Side-chain swaps in a minibinder against a YceI-like protein

The target is a lipid/polyisoprenoid-binding YceI-like domain-containing protein from Actinomycetes: MQNINGTYTLDASHSRVGFVARHAMVTKVRGHFNDAEATITIGEDSTVNGTVQSASIDTGNAERDAHVRGEDFFHVEEFPTITFESTEISINGNEAKVKGNLTIKGTTKPVTFNVEINGVAEDPFGNTRLGFEASTKINRKDFGIDFNAPLNTGGMLVSEEIKLEIEGSAIRQS

The starting binder has 77 residues: GPPLSKEEAREIADQVIARIRHTEAGEILTEFARNSLADFQAGKIDKRRFILILVEIAGDNEPAMEVVRAAIRRYLN

Here is the predicted structure of the unmutated complex.
């Protein structure tokens, strides 16, 4: 790995902070957050800190997005941000594990992101860019997101397990 | 908004079902719609929860979503 040490700021315009849930037990619904910020420090004491505006949820369906912003899901009027603060980061080659505290709807839980570092490159504007992909799985009920539409035979209209998927580009600041 | 009667809820659910039943997940979505109607009629969920479940059932199906959108305007606003 080339020396990737530095402090990086997430380039939101070239990043996707997304999620995947199962819908009607057979299809997947995908969405993302349009307003996200993060600072990534790689070095002797690496850190990752991120903030997402929960109201920026976008599933491509205006009625769903309004519902998800409401009390049963994110309740954005009371909980405007989703935050992540790292507690432990290990990097081994092009792979990393980023453990940290994820806060959604006022509840904080430890999660571990599995990260693939795609590399560092200079863009046409002279910026040094870090490319990465990160993912983890959460249970939405652990964060009080308890939209419940079960069948009598079992199963849920919207899965409890949610996959978080981030495809990111970050620009080195120092 | 005004209260939602059991008969009005059935009409809404039936209209949504008619528009989704022929789709890929139509049988499963129909079961969710019928279960939610039964829960509403039994008083287990209120009109807000019933209509929001129908938003998820309608999904990207615009004809079904038009039915749900009308219900939102009438009963939730």
């Amino acid at each position: 790995m080339q020396n990737i040490n530095g402090t990086y700021t997430l380039d939101a315009s070239h990043s996707r902070v997304g999620f995947v849930a199962r819908h009607a037990m057979v299809t997947k619904v995908r969405g993302h957050f349009n307003d996200a910020e993060a600072t990534i420090t790689i070095g002797e004491d690496s850190t990752v800190n991120g903030t997402v505006q929960s109201a920026s949820i976008d599933t491509g369906n205006a009625e769903r997005d309004a519902h998800v912003r409401g009390e049963d899901f994110f309740h954005v009027e009371e909980f405007p941000t989703i935050t992540f603060e790292s507690t432990e980061i290990s990097i081994n080659g092009n792979e990393a594990k980023v453990k940290g505290n994820l806060t959604i709807k006022g509840t904080t839980k430890p999660v571990t992101f599995n990260v693939e570092i795609n590399g560092v490159a200079e863009d046409p504007f002279g910026n040094t860019r870090l490319g990465f992909e990160a993912s983890t799985k959460i249970n939405r009920k652990d964060f009080g997101i308890d939209f419940n539409a079960p069948l009598n035979t079992g199963g849920m209209l919207v899965s409890e397990e949610i996959k978080l998927e981030i495809e990111g580009s970050a620009i080195r600041q120092s | 908004g005004p209260p939602l009667s059991k008969e009005e809820a059935r009409e809404i659910a039936d209209q949504v079902i008619a528009r989704i039943r022929h789709t890929e997940a139509g049988e499963i979505l129909t079961e969710f719609a019928r279960n939610s109607l039964a829960d509403f009629q039994a008083g287990k969920i209120d009109k807000r929860r019933f209509i929001l479940i129908l938003v998820e059932i309608a999904g990207d199906n615009e004809p079904a979503m038009e039915v749900v959108r009308a219900a939102i305007r009438r009963y939730l606003n």

The site includes a target helix bearing E63, R64 and H67, with D72 nearby, a stretch from H23 to V26, and a largely nonpolar loop from F147 to V158. The binder meets it mainly with its second and third helices. All binding outcomes here are predictions drawn from computed structures of the complex, and neither is measured. Each variant is built on and compared with the working design, the best so far.

1. Q: Binder A25, in a loop, grazes target A24 and V26. Is the interaction likely to be reinforced by A to N at position 25? A: No, it is likely left as is. Asparagine only brushes target V26 and T27, probably too lightly to matter. The starting binder remains the working design.

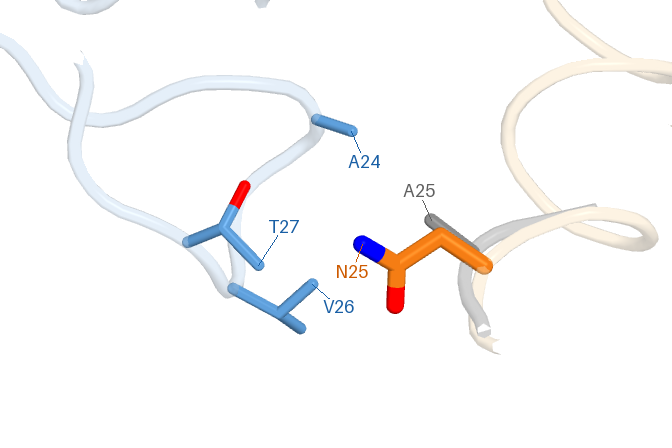
A to N at position 25 near target A24, V26 and T27, with the old side chain gray, the new one orange and target residues blue. Throughout, dashed lines are the polar contacts of just the one model drawn; the text follows the consensus of the predictions, so the two can differ.

2. Q: Binder E56, in helix 3, forms a salt bridge with target R64, lies against H67, F147, L157 and V158, and hydrogen-bonds through its backbone to H23. Binder G59 has a backbone hydrogen bond to target N61, and binder D60 skims target N61 and R64. What is the predicted outcome of E to Q at position 56, G to D at 59 and D to Q at 60? A: Impaired binding, so the swaps are dropped. No reliable placement emerges to explain it. One possibility is that the binder's loop needs the backbone freedom of glycine.

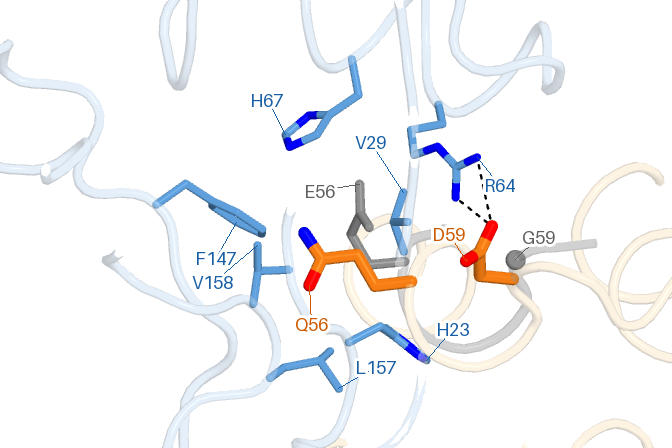
E to Q at position 56 and G to D at 59, with target H23, R64, H67 and F147.

3. Q: Binder R49 and R69 form salt bridges with target D72 and E63, respectively. Is a variant with R to G at position 49 and R to E at 69 predicted to bind less well than the working design? A: Yes, less well, and it is set aside. Its position on the target is uncertain. Glycine may loosen helix 3, or the new glutamate may repel target E63.

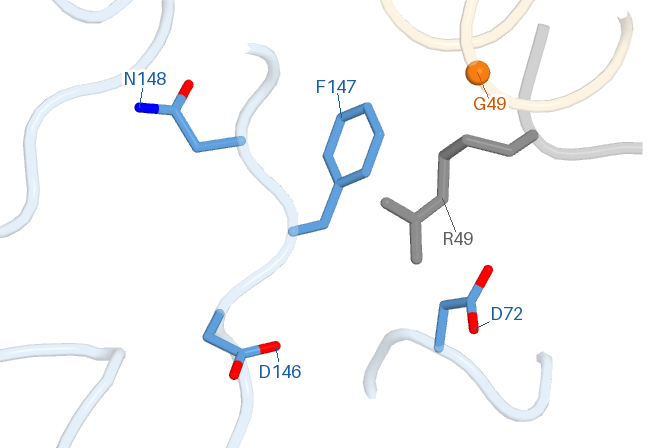
R to G at position 49, with target D72, F147 and N148.

4. Q: Binder I28 rests on target A24 and V26, binder F32 on target A149, P150, L151, M156 and L157, and binder V55 on target E63. With I to M at position 28, F to W at 32 and V to R at 55, should we expect improvement? A: No, expect a decline, and none is kept. The complex cannot be modelled with confidence. The larger side chains may crowd the interface, though no single swap can be blamed.

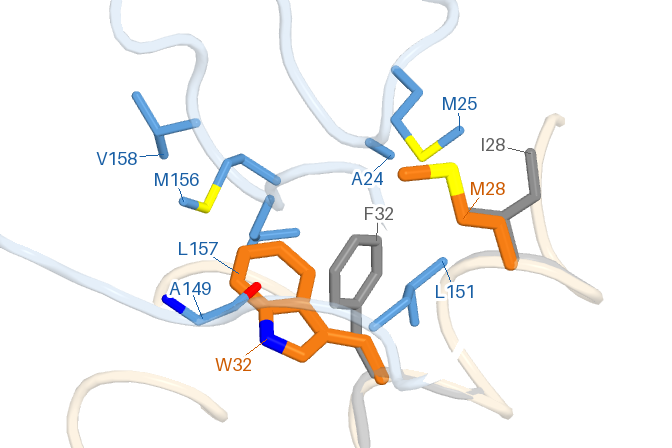
F to W at position 32 and I to M at 28, overlaid on the earlier design's pose, with target A24, M25, L151 and L157.

5. Q: Binder A25 lies at the rim, binder N35 hydrogen-bonds to target N152 and the P150 backbone, and binder I53 sits against target F147 and A149. Do A to V at position 25, N to M at 35 and I to E at 53 improve predicted recognition? A: No, it worsens, and the working design stands. With no dependable structure, the cause is conjecture: methionine cannot replace asparagine's hydrogen bonds, and glutamate brings charge to a nonpolar patch.

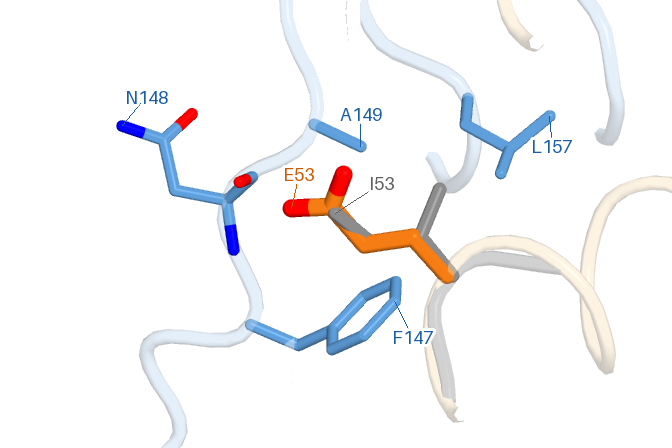
I to E at position 53, overlaid on the earlier design's pose, with target F147, A149 and L157.

6. Q: In binder helix 2, I28 and L29 both touch target A24, and the isoleucine also meets target V26. Is the interaction likely to be reinforced by I to Y at position 28 and L to F at 29? A: No, it is likely undermined, and both swaps are discarded. The variant finds no convincing fit, perhaps because two aromatic rings are too bulky here.

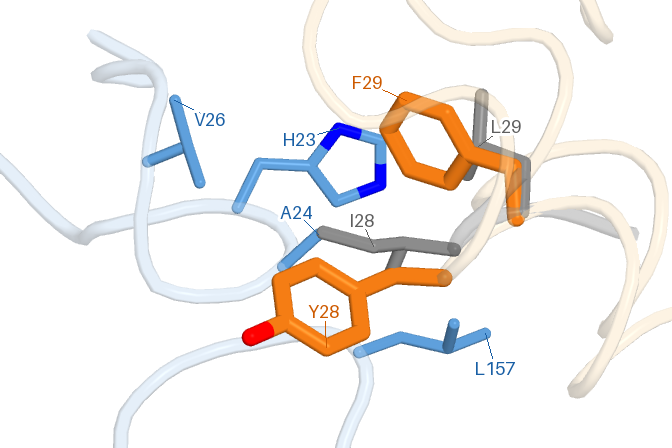
I to Y at position 28 and L to F at 29, with target H23, A24 and V26.

7. Q: In helix 3, binder R49 pairs with target D72 and binder L52 leans on target H67. What is the predicted outcome of R to H at position 49 and L to N at 52? A: Improved binding, and both swaps enter the working design. Binder H49 trades the salt bridge for contact with target F147 and a hydrogen bond to the N148 backbone. Binder N52 still touches target H67, to which binder E56 gains a hydrogen bond. These new bonds may explain the gain, but the two swaps' shares cannot be separated.

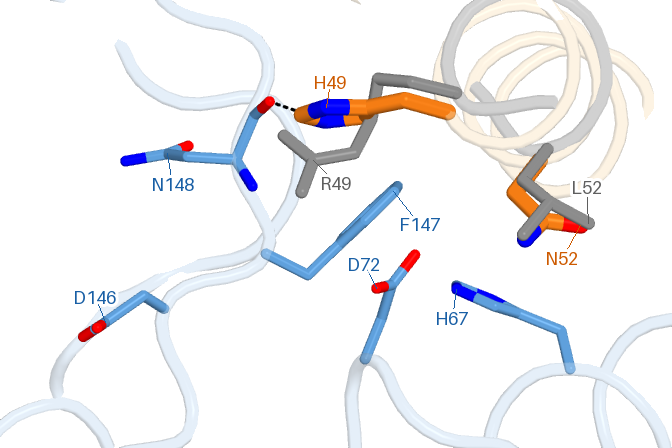
R to H at position 49 and L to N at 52, with target H67, D72, F147 and N148.

8. Q: Binder N52 lies against target H67. Is the variant with N to H at position 52 predicted to bind less well? A: No, about as well, so asparagine stays. The histidine hydrogen-bonds to target H67 and reaches F147, while binder E56 loses its hold on target H67. Gain and loss plausibly cancel.

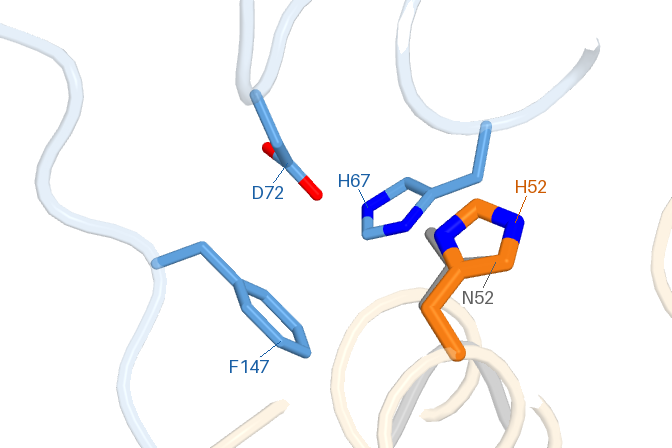
N to H at position 52, with target H67, D72 and F147.

9. Q: Binder E56 bonds with target R64 and H67 while lying against the nonpolar F147, L157 and V158. If we introduce E to W at position 56, should we expect the binder to improve? A: Yes, a large improvement is expected, and the swap is carried forward. Tryptophan gives up the salt bridge, retains hydrogen bonds to target H23 and H67, and newly reaches V29, V68 and F73. Its broad ring probably fills a hydrophobic pocket where burying glutamate's charge is costly.

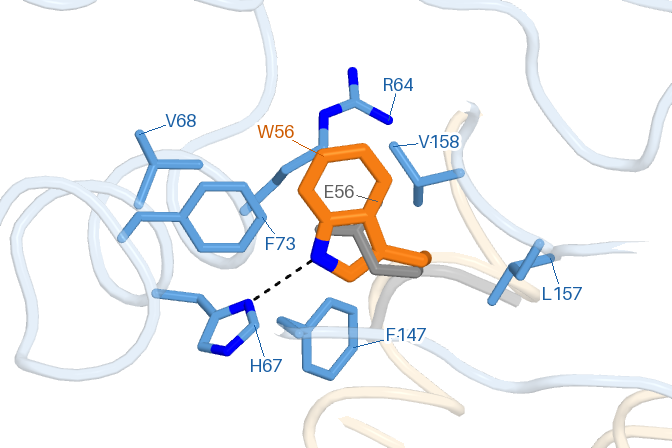
E to W at position 56, with target R64, H67, V68, F73 and F147.

10. Q: Binder F32 nestles between target A24 and the loop from A149 to L157, and binder I57 touches target L157. Do F to Y at position 32 and I to M at 57 improve predicted recognition? A: No, it worsens greatly, and neither is kept. Tyrosine adds hydrogen bonds to the backbone of target M156 and L157, and methionine still meets L157, so the contacts do not readily explain the drop. The new bonds may fail to repay the cost of stripping water from a hydroxyl.

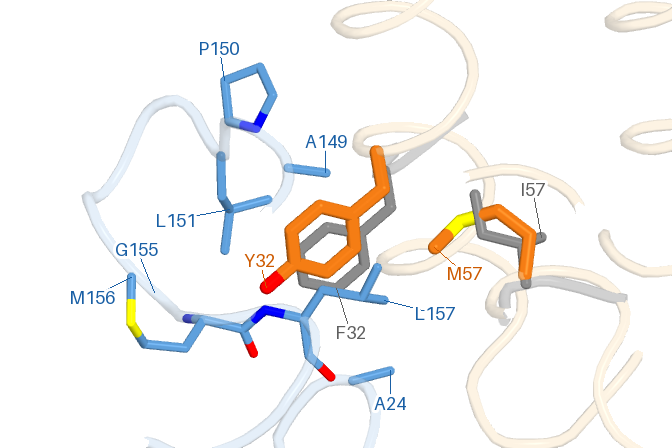
F to Y at position 32 and I to M at 57, with target A24, L151, M156 and L157.

11. Q: Binder W56 occupies the pocket lined by target V29, V68, F73, F147, L157 and V158. Is the interaction likely to be reinforced by W to A at position 56? A: No, it is likely undermined severely, so tryptophan stays. Alanine keeps the backbone hydrogen bond to target H23 but reaches only F147 and L157 of the lining. This single swap supports the view that filling the pocket is what counts.

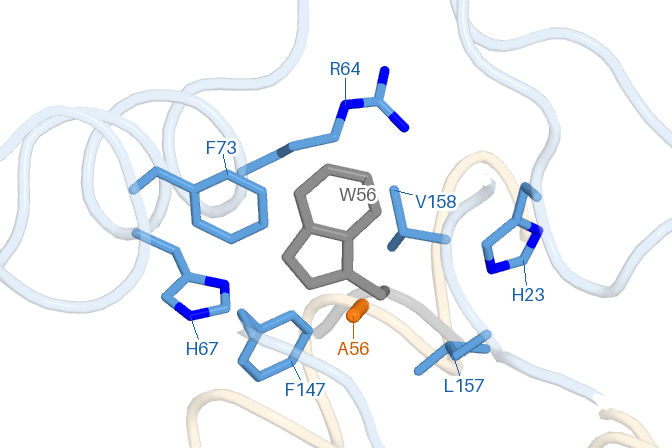
W to A at position 56, with target H23, F73, F147 and L157.

12. Q: Binder I57, in helix 3, rests on target L157. What is the predicted outcome of I to K at position 57? A: Greatly impaired binding, and isoleucine is retained. Lysine still touches target L157, but binder I28 and L29 lose target A24, and binder E31 loses target L151. A charge in this nonpolar spot may disturb how helix 2 sits.

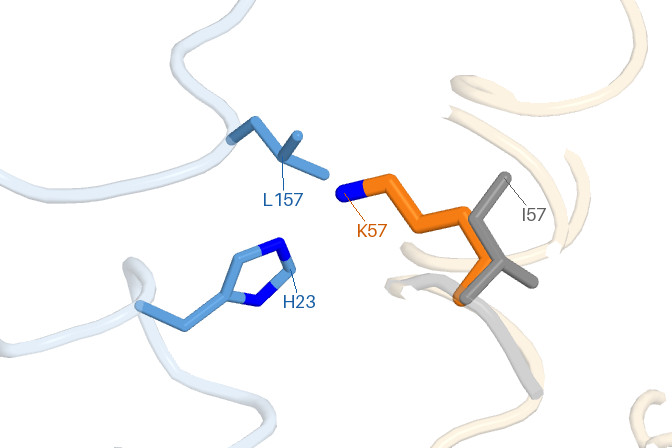
I to K at position 57, with target H23 and L157.

13. Q: Binder F32 lies against the target's nonpolar loop, binder H49 meets target F147 and N148, and binder V55 touches target E63 and R64. Is a variant with F to Y at position 32, H to Y at 49 and V to H at 55 predicted to bind less well? A: Yes, far less well, and it is dropped. Each new side chain hydrogen-bonds to the target backbone, at M156, N148 and R64 respectively, while binder I28 loses target A24 and V26. Tyrosine at 32 is shared with variant 10, which makes it a suspect, though it is not tested alone.

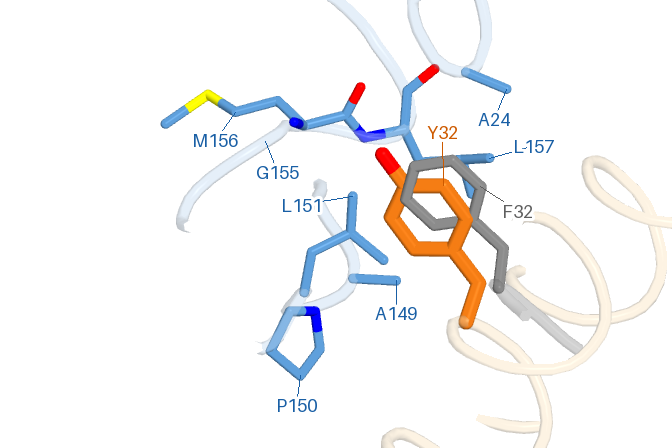
F to Y at position 32, with target A24, L151, M156 and L157.

14. Q: Binder E31 touches target L151, and binder H49 contacts target F147 and the N148 backbone. With E to D at position 31 and H to S at 49, should we expect improvement? A: No, expect no meaningful change, and the working design stands. Aspartate scarcely reaches target L151 and serine makes no lasting contact, which suggests that these interactions are dispensable in this design.

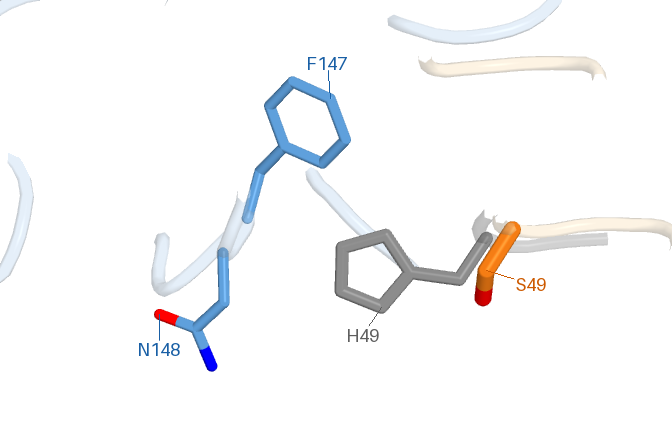
H to S at position 49, with target F147 and N148.

15. Q: Binder F32 spreads across the target's nonpolar loop, and binder I53 covers target F147 and A149. Do F to L at position 32 and I to D at 53 improve predicted recognition? A: No, it worsens, and both are discarded. Leucine misses target P150, G155 and M156, and aspartate loses A149 while staying beside F147. Reduced nonpolar coverage, a poorly solvated charge or both could be responsible.

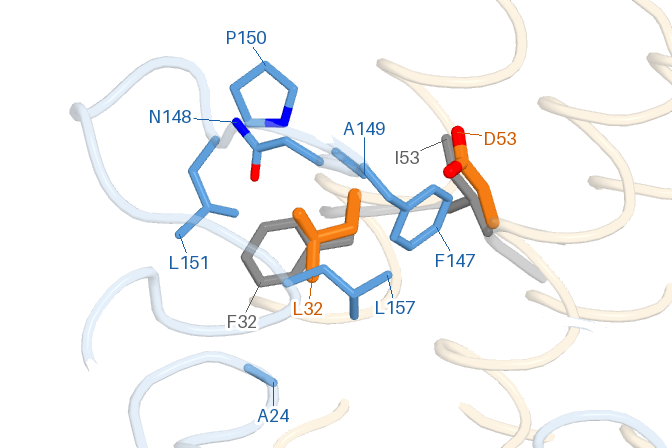
F to L at position 32 and I to D at 53, with target F147, A149, P150 and L157.

16. Q: Binder L29 touches target A24, and binder E31 touches target L151. Is the interaction likely to be reinforced by L to K at position 29 and E to M at 31? A: No, it is likely undermined badly, and neither is adopted. There is no trustworthy complex to inspect. Lysine may be unwelcome in leucine's nonpolar setting, but a part for methionine cannot be excluded.

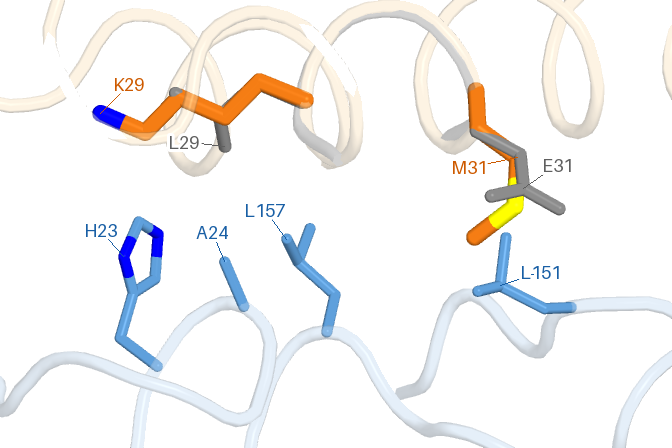
L to K at position 29 and E to M at 31, overlaid on the earlier design's pose, with target A24, L151 and L157.

17. Q: Binder A25 grazes target V26, binder N52 rests on target H67, and binder D60 skims target N61 and R64. What is the predicted outcome of A to N at position 25, N to H at 52 and D to Y at 60? A: Improved binding, and all three are kept. Asparagine settles against target V26, and histidine against H67 and F147. Tyrosine lies on target G60 and hydrogen-bonds to R64 and the T59 backbone. The first two swaps are neutral alone in earlier designs, so tyrosine's reach may matter, but no variant isolates it.

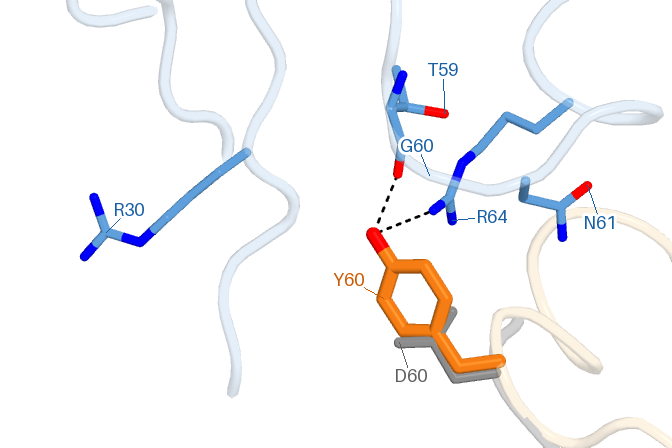
D to Y at position 60, with target T59, G60, N61 and R64.

Variant 17 is the best overall and is predicted to bind far better than the start. It carries N25, H49, H52, W56 and Y60: GPPLSKEEAREIADQVIARIRHTENGEILTEFARNSLADFQAGKIDKRHFIHILVWIAGYNEPAMEVVRAAIRRYLN

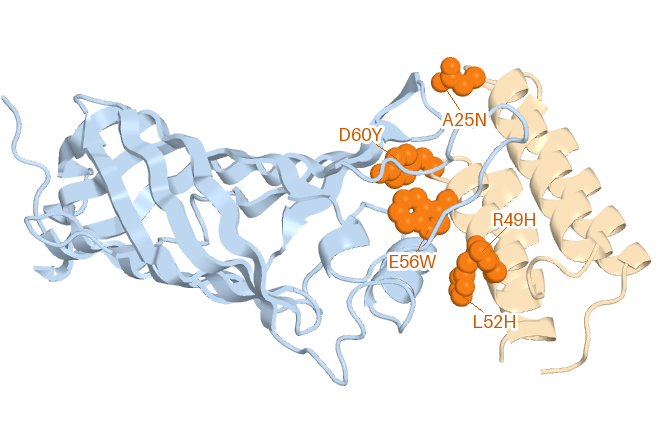
The final complex, with the target pale blue, the binder pale orange and side chains that differ from the start as orange spheres.

Above all, the predictions favor tryptophan at binder position 56, filling the pocket around target V29, V68, F73 and F147 while hydrogen-bonding to H67. Around it they favor nonpolar side chains on the binder: isoleucine at 57 against target L157 and, on the evidence of combined swaps, phenylalanine at 32, isoleucine at 53 and aliphatic residues at 28 and 29. Binder positions 25, 49 and 52 accept polar residues, and tyrosine at 60 may usefully extend the interface.

The predictions disfavor alanine or glutamate at 56 and lysine at 57. Less certainly, they disfavor charge at 29 or 53, replacing phenylalanine at 32, and an acid at 69 facing target E63. Extra hydrogen bonds do not reliably improve predicted binding, which appears to depend more on a close nonpolar fit.